# Tuning a nanobody against a phage tail assembly protein

The surface this nanobody covers on its target, a phage tail assembly protein, is mostly helical. One helix offers a hydrophobic strip bordered by glutamates and an arginine, and a second helix near the N-terminus extends the site to one side.

Target sequence: MARYDHEKLIEGLNNLTGFDFTKAELRVRREGDVMPDITFSKRFQAEIAAIALKESAKVLMTMPISDFAEMCAEVGVFLLRGSAEKKGLHLDNNAEELPSDLESAEA

Starting nanobody: QVQLVESGGGLVQSGDSLRLSCTASGRSISNFYLGWYRQAPGKRRELVADILPSGSTNYADSVKGRFTISRDNTKDTVYLQMNSLKPEDTAVYYCNAVDYNAMKLYWGKGTQVTVSS

A model of the two together, with the target as the first chain:
């Protein structure tokens, strides 16, 4: 059963730069994706995963739909978590903020 | 609304083990993307381990082979088994949950782990 490797994906995502982001965005926008925030586009998420895994997006799209959906969601979760971490670093240089201001429920 | 409560932290000696627990209330965690983060004073918060709804795991290099993340969806709980603890593991440990379908991210309040030499 064709699958992707979670650890390899995360490792690959950690090595990507804004060049990879911009390349993936331009490709999917040219193909007609009009999602206001491109980071929620499944097509964009698949392109990012393809770059991170060093695979073609077409090959990744041959996975069972549930595995493909999980892979795309991982990219979205990675970006969402990354945004939350940067907000923390921005607010408190070297002494990270409390998690509660990152949409967590109040105590 | 989801609330996350961590437990199991404490003061231990180098080489000891601890098990952290994080219990969710309000909703089932079966579809959640779960993780443990830590933050030492004056340091950036860092991912320690994560676990997918499918059960696939990933670890920071600094904890591979020593820490194990697991989940028990019937108890709505995620665990971090920490073995061979080192002073550099001293930090506040935070549970993280992402309900990606709702586009919501939750943090616990944290539990302190202190490892003395």
């Amino acid at each position: 059963m064709a699958r992707y490797d979670h650890e390899k994906l995360i490792e690959g995502l950690n090595n990507l730069t804004g060049f990879d982001f911009t390349k993936a965005e331009l490709r999917v926008r040219r193909e007609g994706d009009v999602m206001p925030d491109i980071t929620f586009s499944k097509r964009f998420q698949a392109e990012i995963a393809a770059i991170a895994l060093k695979e073609s997006a077409k090959v990744l799209m041959t996975m069972p739909i549930s595995d493909f959906a999980e892979m795309c969601a991982e990219v979205g979760v990675f970006l969402l978590r990354g945004s939350a971490e940067k907000k923390g670093l921005h607010l408190d240089n070297n002494a990270e903020e409390l998690p509660s201001d990152l949409e967590s429920a109040e105590a | 609304q989801v609330q996350l409560v961590e437990s199991g932290g404490g003061l231990v000696q180098s080489g000891d083990s601890l098990r952290l627990s994080c219990t969710a209330s309000g909703r089932s965690i079966s579809n959640f993307y779960l993780g443990w983060y830590r933050q030492a004073p004056g340091k950036r918060r860092e991912l320690v381990a994560d676990i997918l709804p499918s059960g696939s795991t990933n670890y920071a290099d600094s904890v591979k082979g020593r820490f194990t993340i697991s989940r028990d969806n019937t108890k709505d709980t995620v665990y971090l088994q920490m073995n061979s603890l080192k002073p550099e593991d001293t930090a506040v440990y935070y549970c993280n949950a992402v309900d990606y379908n709702a586009m919501k991210l939750y943090w616990g309040k944290g539990t302190q782990v202190t490892v003395s030499s």

Numbering is sequential along each chain rather than by an antibody scheme. Every structure and binding effect here is computed, not measured. Each mutant is built on, and compared with, the best design so far, the incumbent.

## CDR1 and CDR2 along the central helix

Take P53A first. Predicted call: it reduces binding. The binder's P53, in CDR2, only grazes target E70, and alanine makes no lasting contact. The pose moves and binder S54 loses its backbone hydrogen bond to E70, although binder D50 gains a salt bridge to target R81. Proline's rigid ring probably helps shape the loop, and it stays.

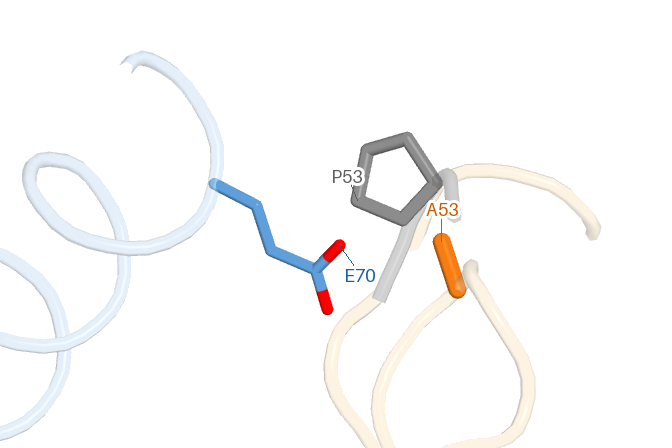
Binder mutation P53A beside target E70, with the old side chain gray, the new one orange and target residues blue. Throughout, dashed lines are the polar contacts of just the one model drawn; the text counts only contacts that most of the models share.

If the binder takes Y33L, the complex is predicted to form far less readily. Y33, in CDR1, rests against target V77 and has a backbone hydrogen bond to R81. With leucine there is no reliable pose to inspect, but a smaller, branched side chain may be a poor substitute for a flat ring.

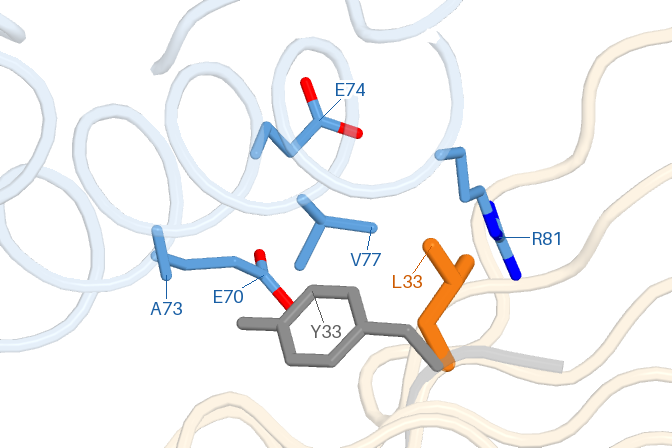
Y33L laid onto the earlier design's pose, near target E70, A73, E74, V77 and R81.

Y33F against the incumbent: the predicted advantage goes to the mutant. The pose adjusts, and phenylalanine keeps the V77 contact and the R81 bond while also lying against target E70, A73 and E74. Dropping the hydroxyl seems to let the ring settle along the helix. Y33F is carried forward.

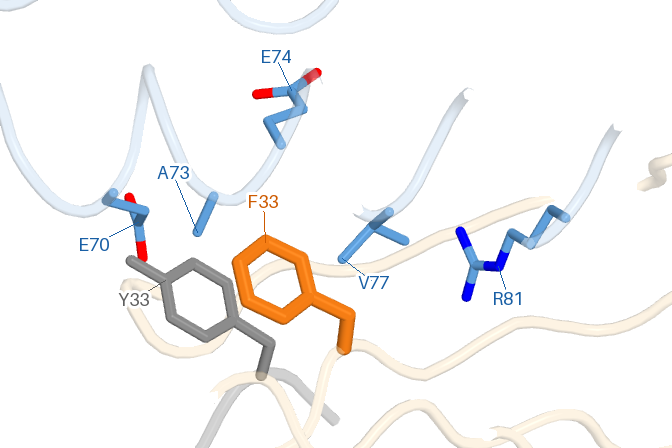
Y33F with target E70, A73, E74, V77 and R81.

## Around target R81 and the flanking loops

Next is L34G/K104R, and the prediction is much weaker binding. Binder position 34, in CDR1, only brushes target R81 before and after. In CDR3, K104 has no persistent partner, and arginine just reaches target L80. The pose moves, breaking the binder's F33 bond to R81, L52 contact with H6 and S54 bond to R3, and bringing binder D50 near the like-charged target E74. Glycine may loosen the support under F33, but neither mutation is tested alone.

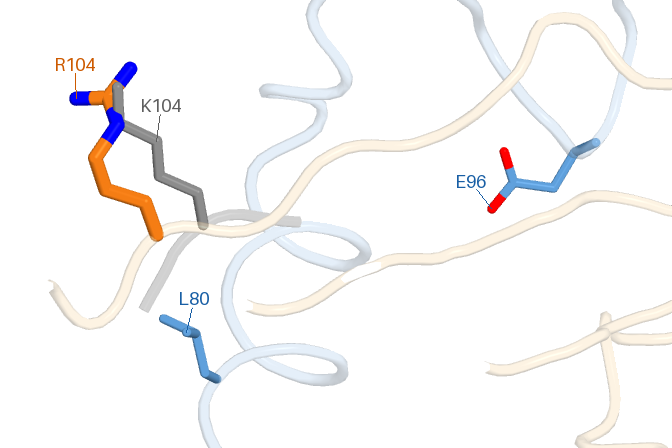
K104R with target L80 and E96.

With L105N, the complex is expected to form less readily. CDR3's L105 sits against target L80, R81 and A84, whereas asparagine only skims L80, R81 and A95. A small polar amide likely covers this greasy patch poorly, and the D50–R81 salt bridge reappears without making up for it.

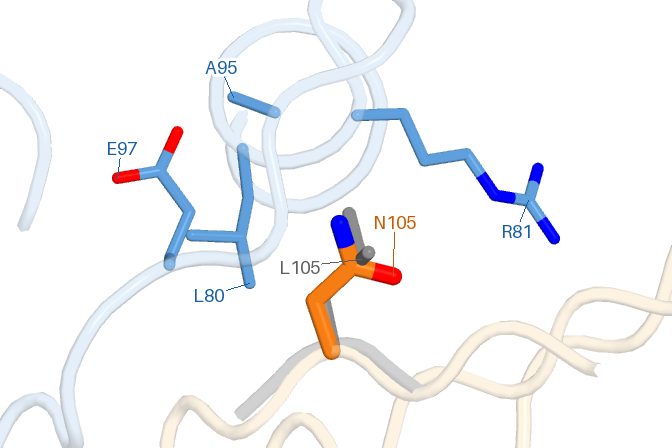
L105N near target L80, R81, A95 and E97, with the old binder laid onto the new pose.

V98I versus the incumbent: the incumbent wins by a wide predicted margin. Both side chains at this CDR3 position contact target V77 and R81, but with isoleucine, binder F33 loses its backbone bond to R81. My reading is that the space is already full, so even one extra carbon disturbs the neighbors.

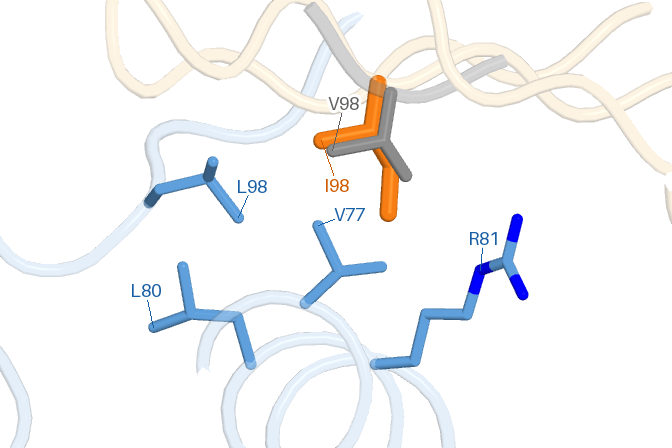
V98I with target V77, L80, R81 and L98.

For L52F/K104S, the predicted call is a large drop in binding. CDR2's L52 nestles among target H6, E70 and E74, while binder K104 has no regular contact to lose. The mutant yields no trustworthy pose. Crowding by the new ring is plausible, though the serine cannot be excluded.

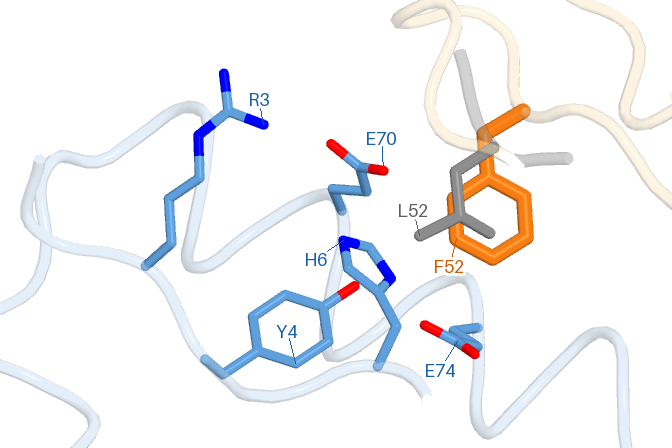
L52F with target R3, Y4, H6, E70 and E74.

Give the binder G35A/M103R and the complex is predicted to form more readily. Position 35, in CDR1, stays in light contact with target R81, and CDR3's R103 leans on target F40 as methionine did. Binder Y37 also gains contact with R81. Alanine may steady the strand, and arginine has a long aliphatic stem to stand in for methionine, but the credit cannot be split. Both mutations join the incumbent.

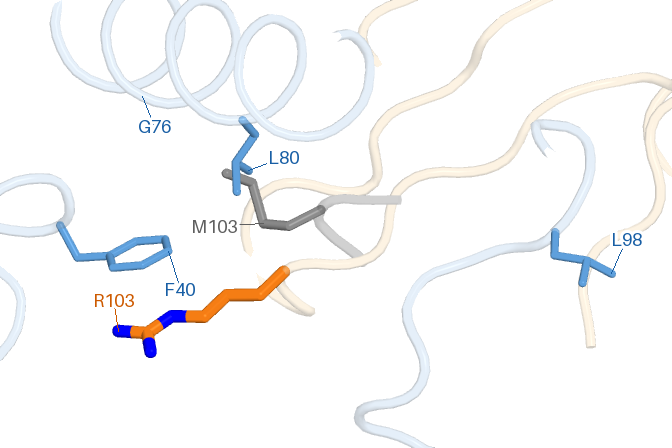
M103R with target F40, G76, L80 and L98.

L105V against the incumbent is a predicted tie. Valine keeps target L80 and A84 but lets go of R81, as does binder Y37, while binder W107 gains a hydrogen bond to target E96. Alongside L105N, this suggests that hydrophobic character matters more here than reach. Leucine stays.

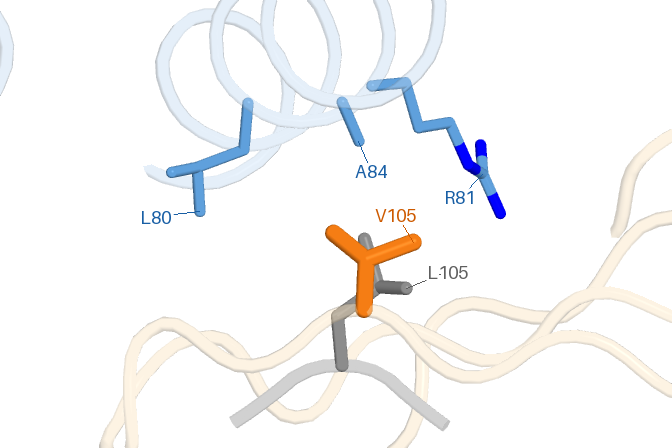
L105V with target L80, R81 and A84.

## CDR2 and the N-terminal helix

Now L52Y, which is predicted to reduce binding sharply. Tyrosine keeps target H6 and E74 but loses E70. As the pose moves, binder F33 also leaves E70, S54 loses its backbone bond to that glutamate, and D50 swaps its hydrogen bond to H6 for a salt bridge to R81. The ring appears too bulky for this junction between helices, which would fit L52F/K104S too.

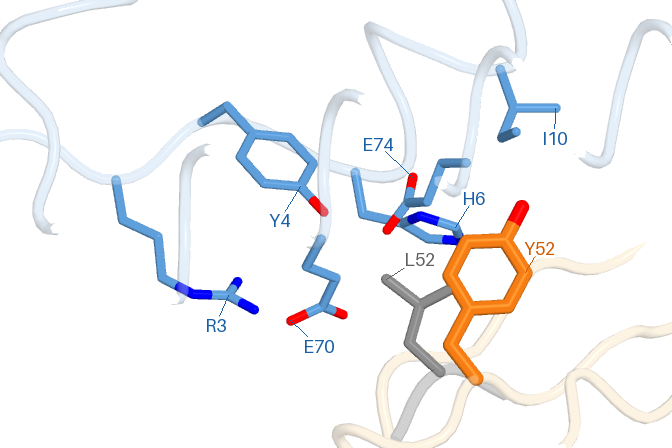
L52Y with target R3, Y4, H6, I10, E70 and E74.

If the binder carries N58Y, the complex is expected to form about as readily. Tyrosine at this CDR2 position touches target H6, E7 and I10, just as asparagine does. The pose shifts and binder D61 approaches the like-charged target E11, which might cancel any benefit from the larger side chain. N58 remains.

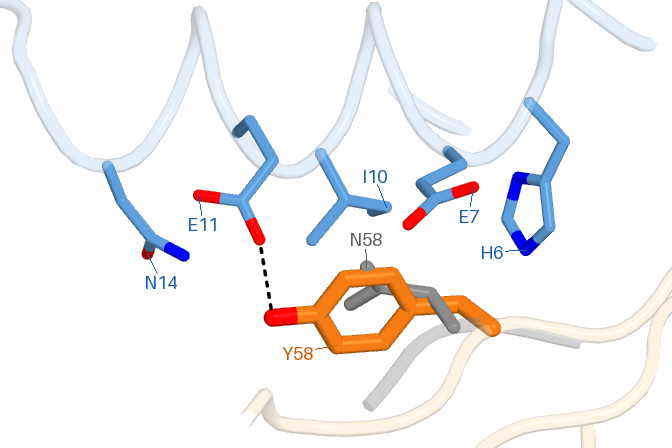
N58Y with target H6, E7, I10, E11 and N14.

L52I versus the incumbent: the mutant has the predicted advantage. Isoleucine meets the same target residues, H6, E70 and E74, and binder N58 loses its contact with H6. The contacts do not explain the gain, though branching nearer the backbone may give a better fit at the same size. L52I is carried forward.

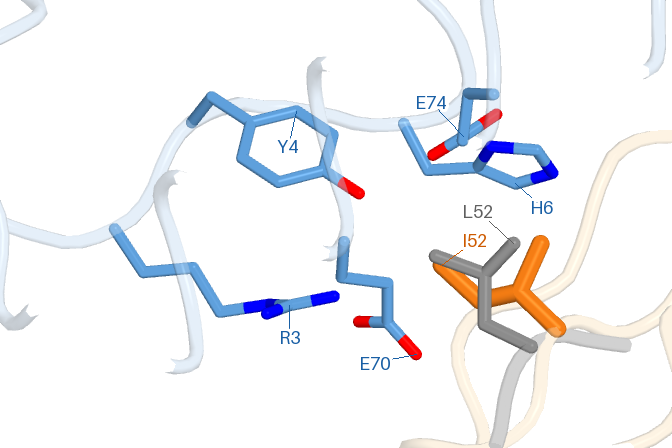
L52I with target R3, Y4, H6, E70 and E74.

On to N58K/N96K, predicted to bind far more weakly. Binder N58 lies against target E7 and I10, and N96, in CDR3, hydrogen-bonds to target R81. No dependable pose emerges for the mutant. I suspect K96, which would put a positive charge beside arginine in place of a hydrogen-bond acceptor, but the pair is never separated.

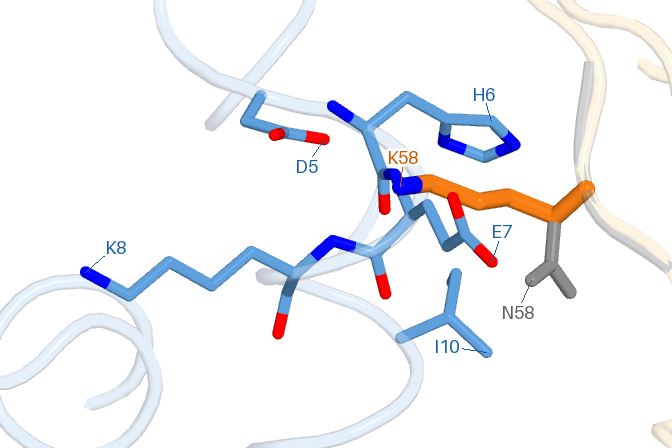
N58K laid onto the earlier design's pose, near target D5, H6, E7, K8 and I10.

## CDR1 and the CDR2 edge

With A35W, the complex is predicted to form much less readily. Alanine only grazes target R81, whereas tryptophan presses against V77 and R81, and binder Y37 gains a hydrogen bond to R81. But the pose moves, costing the binder its F33 bond to R81, its V98 contact with R81 and its Y100 contact with F40. The indole seems to act as a wedge.

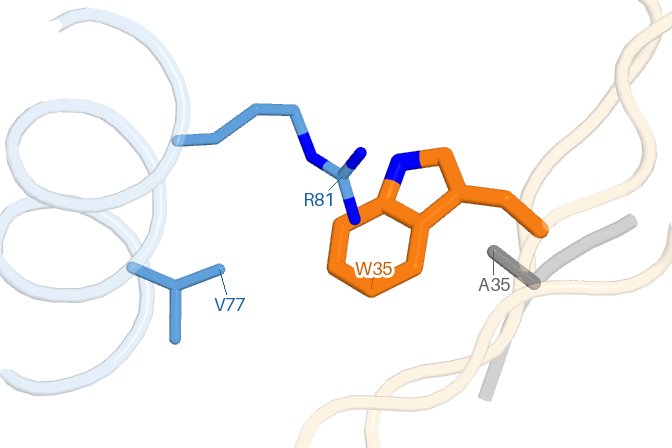
A35W with target V77 and R81.

F32Y against the incumbent comes out level in the prediction. Neither ring at this CDR1 position holds a contact with the target, so the added hydroxyl presumably has little to affect. F32 stays.

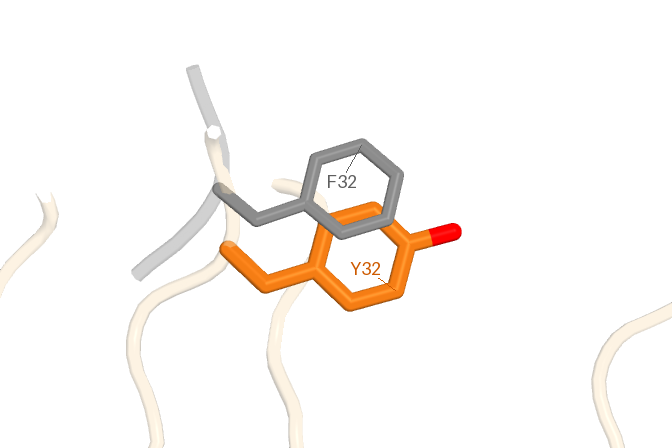
F32Y, with no target residue close enough to be drawn.

For N58L, the predicted call is essentially no change in binding. Leucine keeps target E7 and I10. Elsewhere, binder R45 gains contact with target E85, and binder F33 loses E74. As with N58Y, the position looks tolerant of different neutral side chains, and the incumbent stands.

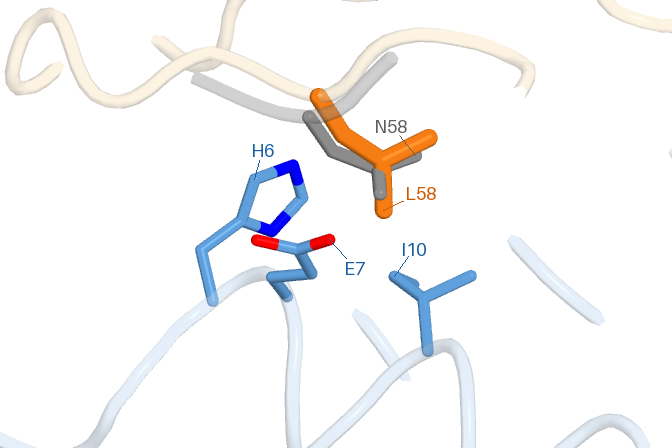
N58L with target H6, E7 and I10.

## The whole interface

The best design is Y33F/G35A/L52I/M103R. It is predicted to bind far better than the starting nanobody, and its interface is modelled with confidence.

Final nanobody: QVQLVESGGGLVQSGDSLRLSCTASGRSISNFFLAWYRQAPGKRRELVADIIPSGSTNYADSVKGRFTISRDNTKDTVYLQMNSLKPEDTAVYYCNAVDYNARKLYWGKGTQVTVSS

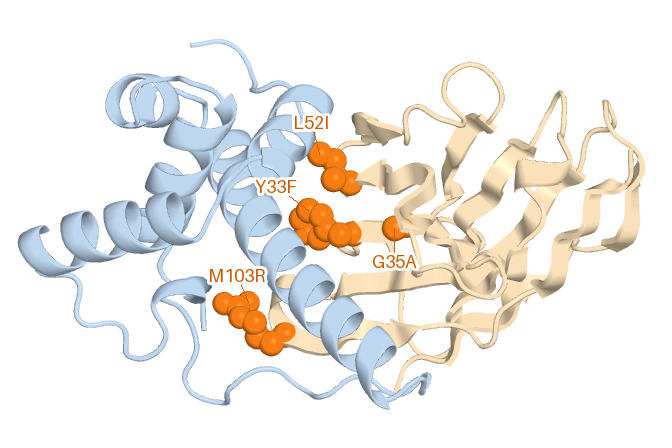
The final complex, with the target pale blue, the binder pale orange and side chains that differ from the start as orange spheres.

The predictions favor a close hydrophobic fit along the target helix from E70 to A84. On the binder, that means phenylalanine at 33, valine at 98 and an aliphatic side chain, leucine or valine, at 105. Position 52 does best with isoleucine where target H6 meets E70 and E74, helped by proline next door. A35 and R103 are favored as a pair. Binder Y100, never mutated, spreads from target F40 across to L80 and hydrogen-bonds to Q45.

Polar contacts surround this core: binder D50 to target H6, S54 to R3 and E70, K64 to E7, and both N96 and the F33 backbone bond to R81. That backbone bond looks worth protecting, since every posed mutant that loses it is predicted to bind far worse. Binder positions 32 and 58 tolerate the neutral substitutions tried.

The predictions argue against leucine at 33, extra bulk at 98, large rings at 35 or 52 and a small polar residue at 105, and more tentatively against glycine at 34 or lysine at 96. Be wary of new contacts that displace old ones: the D50–R81 salt bridge turns up as a gain only in mutants predicted to bind worse.